The target is the pyridoxamine 5'-phosphate oxidase N-terminal domain-containing protein from Solirubrobacter.

Target sequence: MTSLRDLADESFVSLTTFRRSGEGVPTTVWVTADPDGDGLVVMTIDGSGKVKRVRGNPRVTLRPCGRLGKVDDDAPTVEATARVGAFTDRIEQAFKDAYGAEYHVIRGVERLTSDKQRVALHLTAA

Starting minibinder sequence: RPPKRGAFLPQLIEIFDDLEENEERLEEIASSEAKREEIAELIVEVAEEFGEEIAEEVEVFRDYLRRRRSGSEEFRRALLRLVRRLRQRV

In silico complex, binder last:
């Protein structure tokens, strides 16, 4: 019943990416509608574990969750395919629109603390 | 449609997880009075979203803004402690 695009309105979701062993690794991420397609986009940092895992295995799952990552036992699981892409101006604007002032604070912290580039994960229905 | 609210914590944890693994960047930030103050300002700005249980950890950064502290190694330890406390809430 729950489609991938339905998750665009969630403040955050639990994104599970997979190790070579098949072990799922959940992380809590921001999401918004992909301005370049019919799916979702996630912002993250190049070189992070989730990016490395997606490059090795593009299968992911998403579940709605609370702000601390708690997933209710009956929360839906949505299957998707992830592709790493550039964090373009259009994608940045989508996150600014979705998260407002919180986006600007987070980008400020990121710019002061990280020397790595922001990337996008484009999620499409499996 | 109004912007999403109360969503800082997951992204902040991601940023700080990356920083925890980057010793050179930590040292660069901790060694610069200007960078310490900028980071402290941002932490204090969002502090109410962290909750009262980590108020002690946030107070260290308020002390940097009040110029009651200036140590670089102390700043590094305070930042890493904050990250550990935020992660424990997950």
């Amino acid at each position: 019943m729950t489609s991938l695009r339905d998750l665009a309105d969630e403040s955050f979701v639990s994104l599970t990416t997979f190790r070579r062993s098949g072990e799922g690794v959940p992380t809590t991420v921001w999401v918004t509608a992909d301005p370049d397609g019919d799916g979702l986009v996630v912002m993250t940092i190049d070189g992070s574990g989730k990016v490395k895992r997606v490059r090795g295995n593009p299968r992911v799952t998403l579940r709605p969750c609370g702000r601390l990552g708690k997933v209710d036992d009956d929360a839906p699981t949505v299957e998707a395919t992830a592709r790493v892409g550039a964090f373009t101006d259009r994608i940045e604007q989508a996150f600014k629109d979705a998260y407002g002032a919180e986006y600007h604070v987070i980008r400020g912290v990121e710019r002061l603390t990280s020397d790595k580039q922001r990337v996008a994960l484009h999620l499409t229905a499996a | 449609r109004p912007p999403k609210r109360g969503a800082f914590l997951p992204q902040l944890i991601e940023i700080f997880d990356d920083l925890e693994e980057n010793e050179e960047r930590l040292e660069e930030i901790a060694s610069s009075e200007a960078k310490r103050e900028e980071i402290a300002e941002l932490i204090v700005e969002v502090a109410e979203e962290f909750g009262e249980e980590i108020a002690e950890e946030v107070e260290v950064f308020r002390d940097y803004l009040r110029r009651r502290r200036s140590g670089s190694e102390e700043f590094r330890r305070a930042l890493l402690r904050l990250v550990r406390r935020l992660r424990q809430r997950v």

All structures here are computed, and each change in binding reflects how a structure prediction model scores the variant's interface, not a measurement.

## Variant 1: the first helix

What follows from swapping L to M at position 9, E to D at position 14 and I to Q at position 15 in the binder?

Prediction: The variant scores below the starting design, which is kept. Originally, L9 rests on target L68, I15 on target V109 and E110, and E14 hydrogen-bonds to target T44 and forms salt bridges with K50 and R118. The variant has no reliable pose. Shortening the acid or making position 15 polar could each hurt.

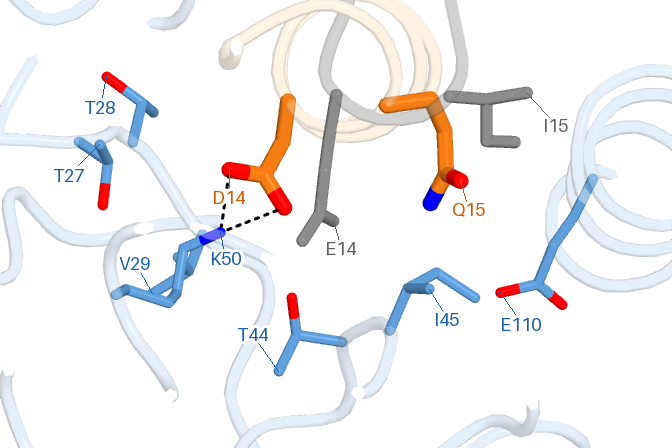
E to D at position 14 and I to Q at position 15 near target T44, K50 and E110, with old side chains gray, new ones orange and target residues blue. The close-ups each come from a single predicted structure, whose polar contacts are dashed; only those that persist from model to model count as bonds in the text.

## Variant 2: positions 10, 38 and 39

How does the binder fare with P to M at position 10, E to A at position 38 and I to T at position 39?

Prediction: Computed binding goes down, so the starting design stays. P10, in helix 1, lies against target F12 and T28, while E38 and I39, in helix 3, meet target L112. The model cannot place the variant with confidence. Smaller side chains may cover L112 poorly, though losing the rigid proline could also matter.

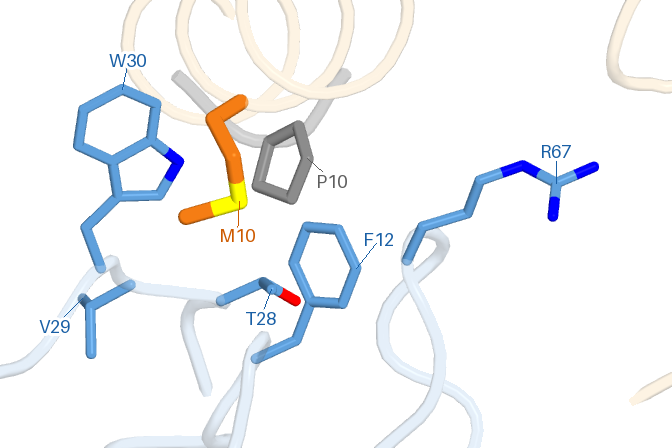
P to M at position 10, with target F12, T28 and W30.

## Variant 3: position 39

And I to L at position 39 alone?

Prediction: This variant comes out ahead and becomes the best design so far. Where I39 touches only target L112, L39 also reaches V109. Leucine is equally hydrophobic but branches farther from the backbone, which may suit this patch. Elsewhere, binder E53 gains a salt bridge with target R67, while binder E14 loses target T44.

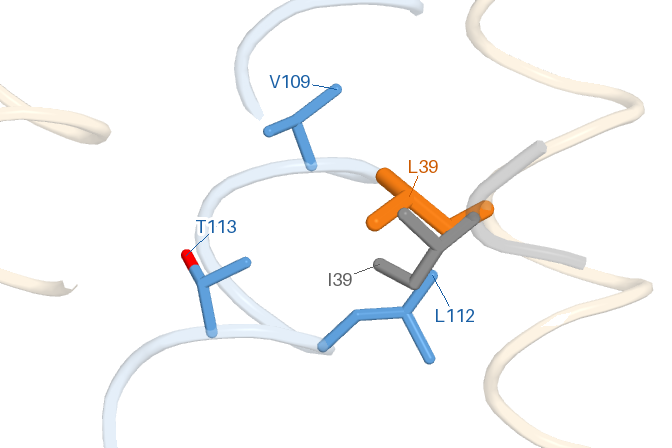
I to L at position 39, with target V109, L112 and T113.

## Variant 4: positions 19 and 25

What about L to F at position 19, in a loop, with R to L at position 25, in helix 2?

Prediction: The variant is far inferior by the score and is dropped. Both original side chains lean on target T113, and R25 also hydrogen-bonds to the backbone of target S114. A leucine side chain cannot make that bond, but with two swaps and no dependable pose, the cause stays open.

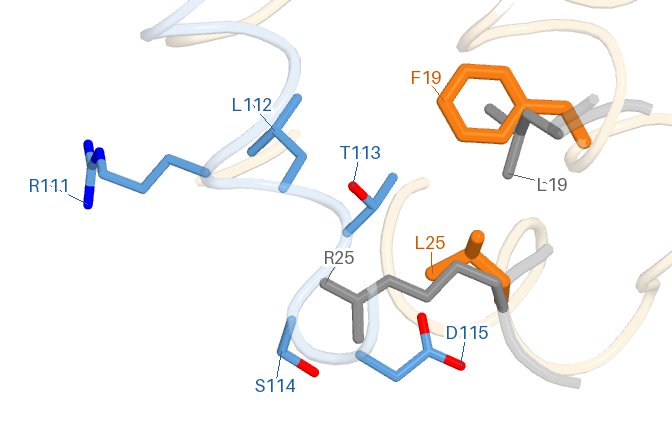
R to L at position 25 and L to F at position 19, with target R111 through D115.

## Variant 5: position 38

Does E to I at position 38, in helix 3, change anything?

Prediction: It is expected to be a weaker binder than the best design so far. E38 lies against target L112, so a hydrophobic replacement might seem natural, yet no confident placement emerges. Isoleucine's early branching may fit the helix less well than glutamate's flexible stem.

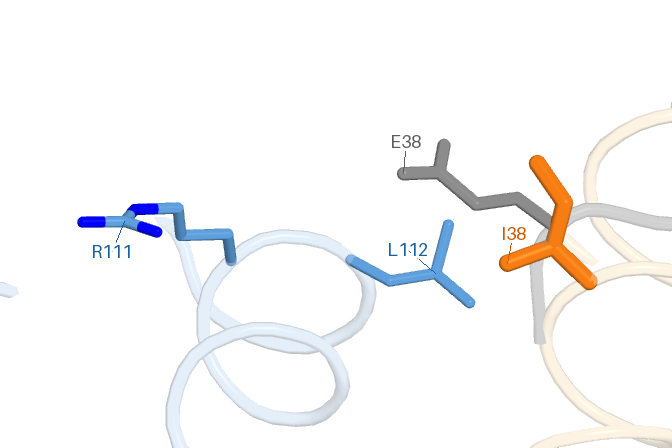
E to I at position 38, with target R111 and L112.

## Variant 6: position 25

What does R to Y at position 25 do?

Prediction: The variant falls behind in the prediction, and its pose is uncertain. R25 stays, with its contact to target T113 and its hydrogen bond to the S114 backbone. Since neither leucine nor tyrosine has helped, the site probably favors a long, flexible, positive hydrogen-bond donor.

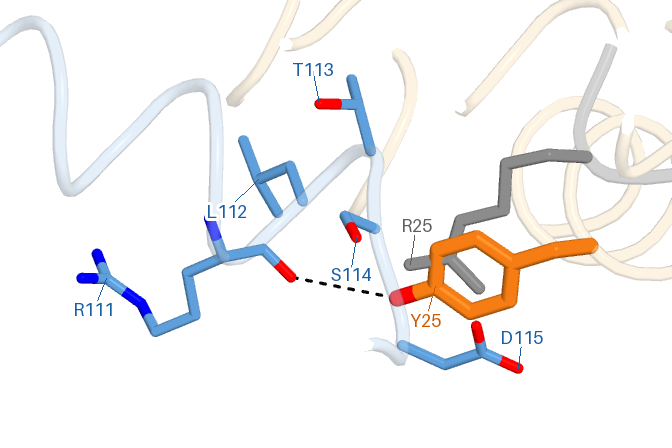
R to Y at position 25, with target R111 through D115.

## Variant 7: position 4

How about K to I at position 4, in the binder's opening loop?

Prediction: Computed binding drops, and K4 is retained. The lysine hydrogen-bonds to the target backbone at A8, E10 and V31, bonds with A98 and Y99, and lies against S11. Isoleucine keeps only a packing contact with Y99, and neighboring binder residues lose contacts too. The lysine's reach and amino group appear to anchor this loop.

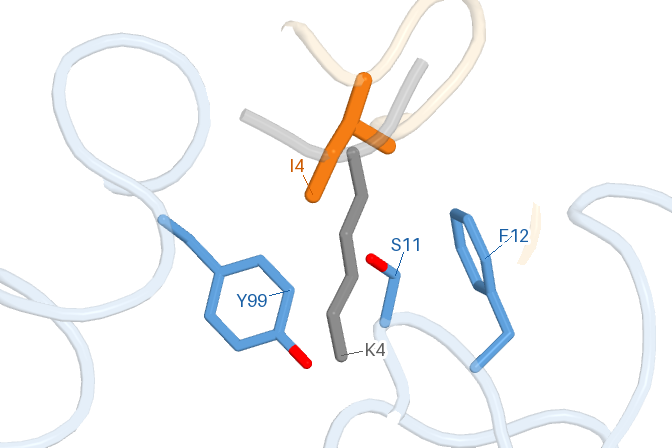
K to I at position 4, with the old binder laid onto the new pose beside target S11, F12 and Y99.

## Variant 8: positions 10, 14 and 19

Where do P to L at position 10, E to M at position 14 and L to T at position 19 lead?

Prediction: The variant scores far below the best design so far and is set aside. Beforehand, P10 touches target T28 and R67, E14 pairs with target K50, and L19 rests on target T113. No trustworthy pose remains. Uncharged methionine cannot keep the salt bridge, which is one plausible cause among these swaps.

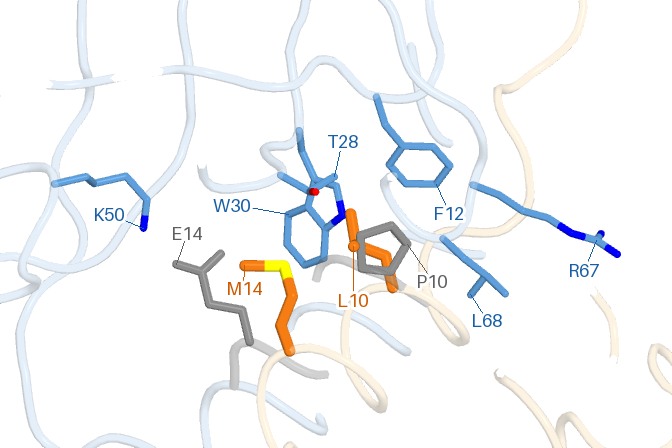
P to L at position 10 and E to M at position 14, with target T28, K50 and R67.

## Variant 9: positions 18 and 19

What happens with D to N at position 18 and L to F at position 19, both in the loop after helix 1?

Prediction: The pair is superior by the score, and both swaps carry forward. Neither D18 nor N18 holds a steady contact, while F19 lies on target T113 as leucine does. Binder Q11 gains a hydrogen bond to target R118, and binder E14 regains one to target T44. Either swap could be responsible. Because F19 is tolerated here, suspicion in variant 4 falls mainly on losing R25.

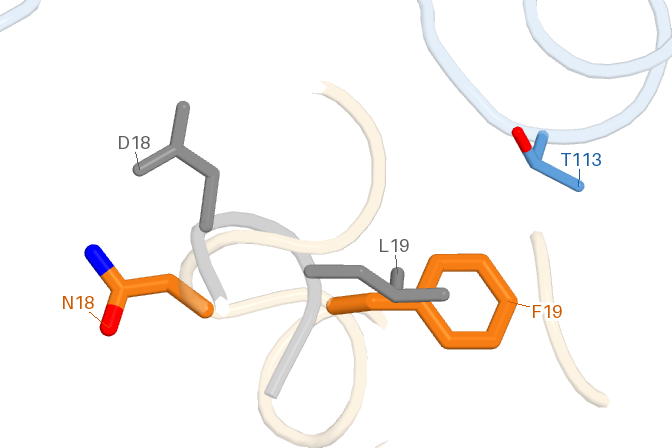
L to F at position 19 and D to N at position 18, with target T113.

## Variant 10: position 22

What comes of N to H at position 22, in the same loop?

Prediction: Computed binding goes down sharply, so N22 stays. Neither side chain keeps a steady hold on the target in this comparison, so local contacts do not explain the drop. Farther away, binder E53 loses its salt bridge with target R67, and binder R89 leaves target L68.

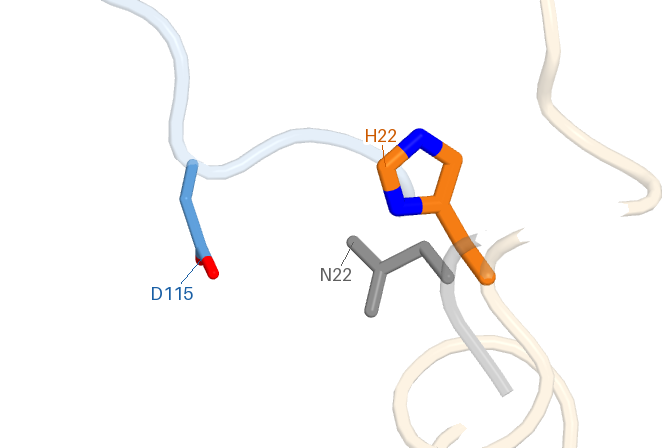
N to H at position 22, with target D115.

## Variant 11: positions 7, 9 and 89

How do A to S at position 7, L to F at position 9 and R to L at position 89 fare together?

Prediction: The variant is expected to be a stronger binder and is now the best design so far. In the opening loop, S7 keeps alanine's contacts with target F12, W30, Y99 and E102, and its hydroxyl adds a hydrogen bond to E102. F9 rests on target L68 like the leucine before it, while L89, in helix 5, only grazes L68, where R89 packs against it. The new bond and the broader ring may help, but no swap is tested alone.

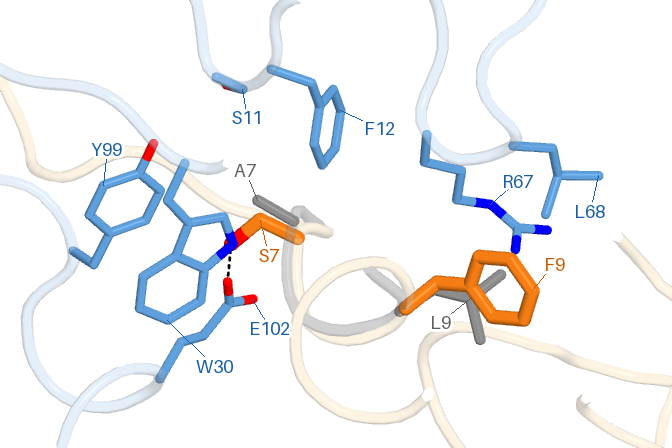
A to S at position 7 and L to F at position 9, with target F12, W30, L68, Y99 and E102.

## Variant 12: position 54

What is the effect of I to L at position 54, in helix 4?

Prediction: It comes out far behind, and I54 is kept. Neither residue has a lasting target contact, and the contacts gained elsewhere, such as binder L39 on target V109, do not account for the loss. The binder's own packing may be disturbed.

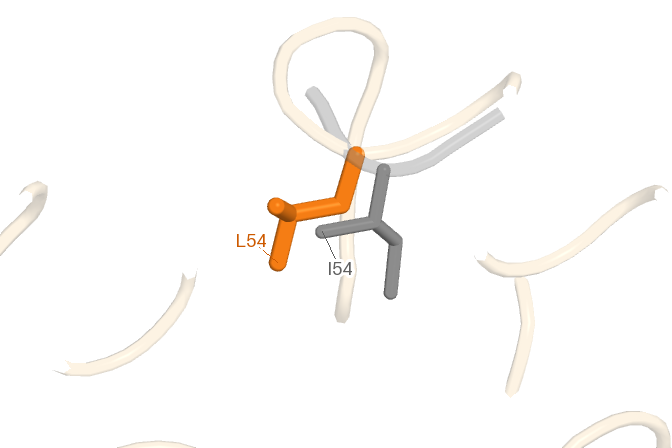
I to L at position 54, with no target residue close enough to be drawn.

## Variant 13: positions 9, 19 and 38

What if the swaps are F to I at position 9, F to S at position 19 and E to F at position 38?

Prediction: The result is far inferior by the score and is discarded. The original residues meet target L68, T113 and L112, respectively, and the model finds no convincing pose without them. Removing the rings at positions 9 and 19 may cost buried surface, while the new ring may crowd L112.

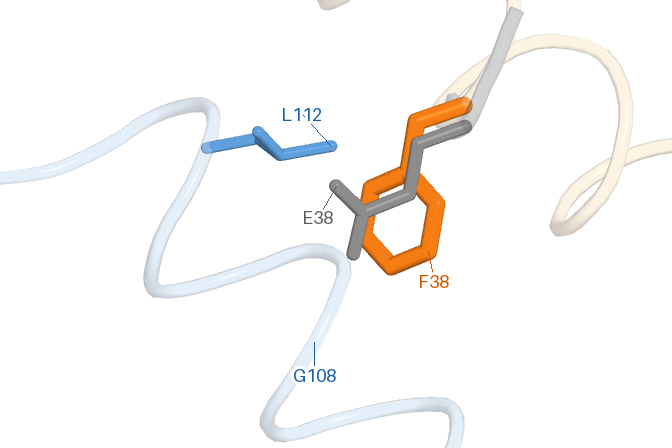
E to F at position 38, with target G108 and L112.

## Variant 14: position 46

How does V to G at position 46, in helix 3, turn out?

Prediction: A much weaker binder is expected, so V46 remains. Valine and glycine both just brush target V105, but binder S7 loses target F12, F19 loses target T113, and R25 loses its salt bridge with target D115. Glycine tends to destabilize helices, so the effect may travel through the binder's fold.

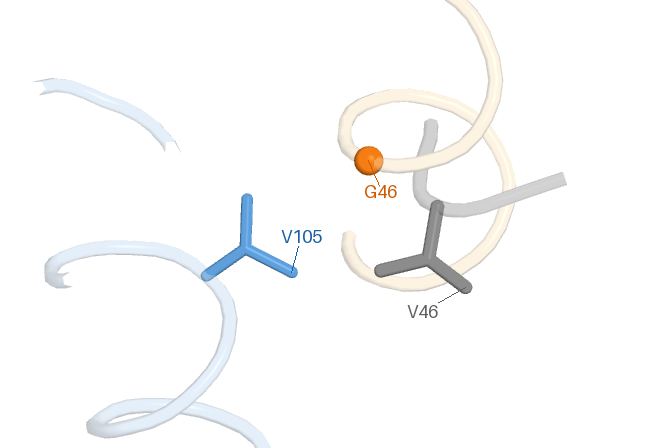
V to G at position 46, with target V105.

## Variant 15: positions 5 and 11

What do R to S at position 5, in the opening loop, and Q to E at position 11, in helix 1, bring?

Prediction: The variant scores below the best design so far, and neither swap is kept. R5 and S5 alike hardly reach target S11 and E102. E11 keeps glutamine's contacts with target W30 and I106, adds M43, and turns the hydrogen bond with R118 into a salt bridge. These apparent gains do not explain the decline.

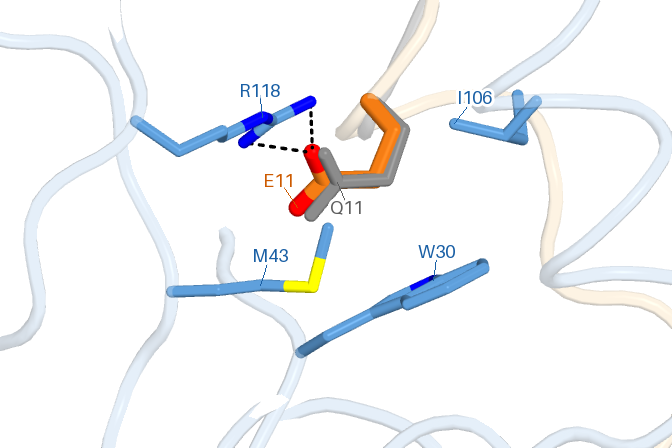
Q to E at position 11, with target W30, M43, I106 and R118.

## Variant 16: position 49

And E to S at position 49, in helix 3?

Prediction: Computed binding falls steeply, and E49 stays. The glutamate lies along target R67 and forms a salt bridge with it, whereas the short, neutral serine makes no steady contact. That pairing seems to outweigh any repulsion from nearby target E102.

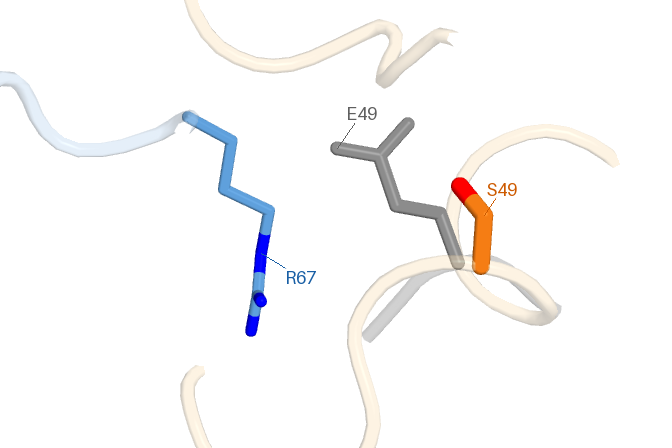
E to S at position 49, with target R67.

## Variant 17: position 11

What does Q to E at position 11 do by itself?

Prediction: It comes out behind the best design so far, so this swap is unfavorable even with R5 intact. E11 again adds target M43 and trades the hydrogen bond to R118 for a salt bridge. Burying a charge beside target W30, M43 and I106 may cost more than the bridge repays.

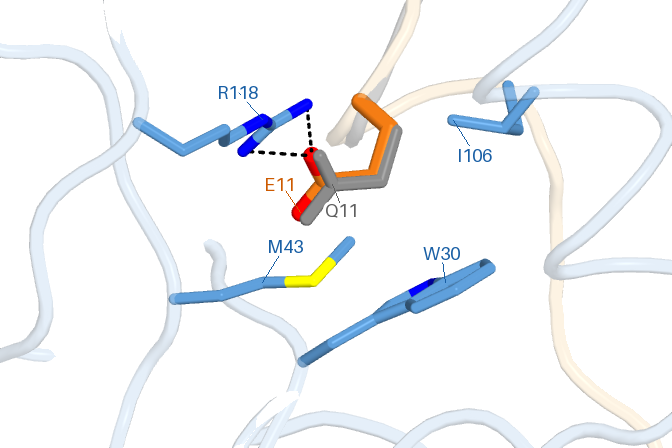
Q to E at position 11 alone, with target W30, M43, I106 and R118.

## What the predictions favor

The overall best is variant 11, which scores far above the start and has a confidently modelled interface. It carries S7, F9, N18, F19, L39 and L89.

Final sequence: RPPKRGSFFPQLIEIFDNFEENEERLEEIASSEAKREELAELIVEVAEEFGEEIAEEVEVFRDYLRRRRSGSEEFRRALLRLVRRLRQLV

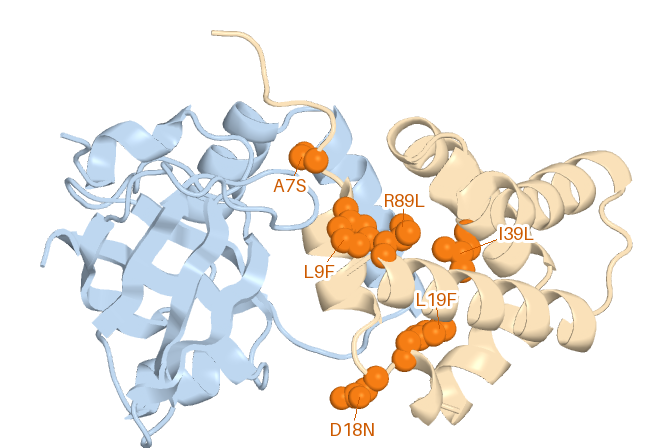
The whole final complex, with the target pale blue, the binder pale orange and side chains that differ from the start as orange spheres.

The predictions favor hydrophobic cover along the target helix from V105 to T113, supplied by binder F8, L12, F16, F19, L39 and L42. Leucine is preferred to isoleucine at position 39. Binder F9 on target L68 and S7 bonding to target E102 also fit, though their support, like that for F19, comes only from combined swaps.

Around that surface, the model favors specific polar partners. On the binder, these are lysine at position 4 for the target backbone, neutral glutamine at position 11 beside target W30 and R118, arginine at position 25 for the target's R111 to D115 stretch, and glutamate at position 49 for target R67. Glutamate at position 14 pairs with target K50 and R118, though it is never swapped alone.

The predictions argue against hydrophobic replacements for binder K4, R25 or E38, an acid at position 11, and glycine at position 46. They also favor keeping binder N22, which bonds to target D115 in the final model, and I54, which has no steady target contact at all.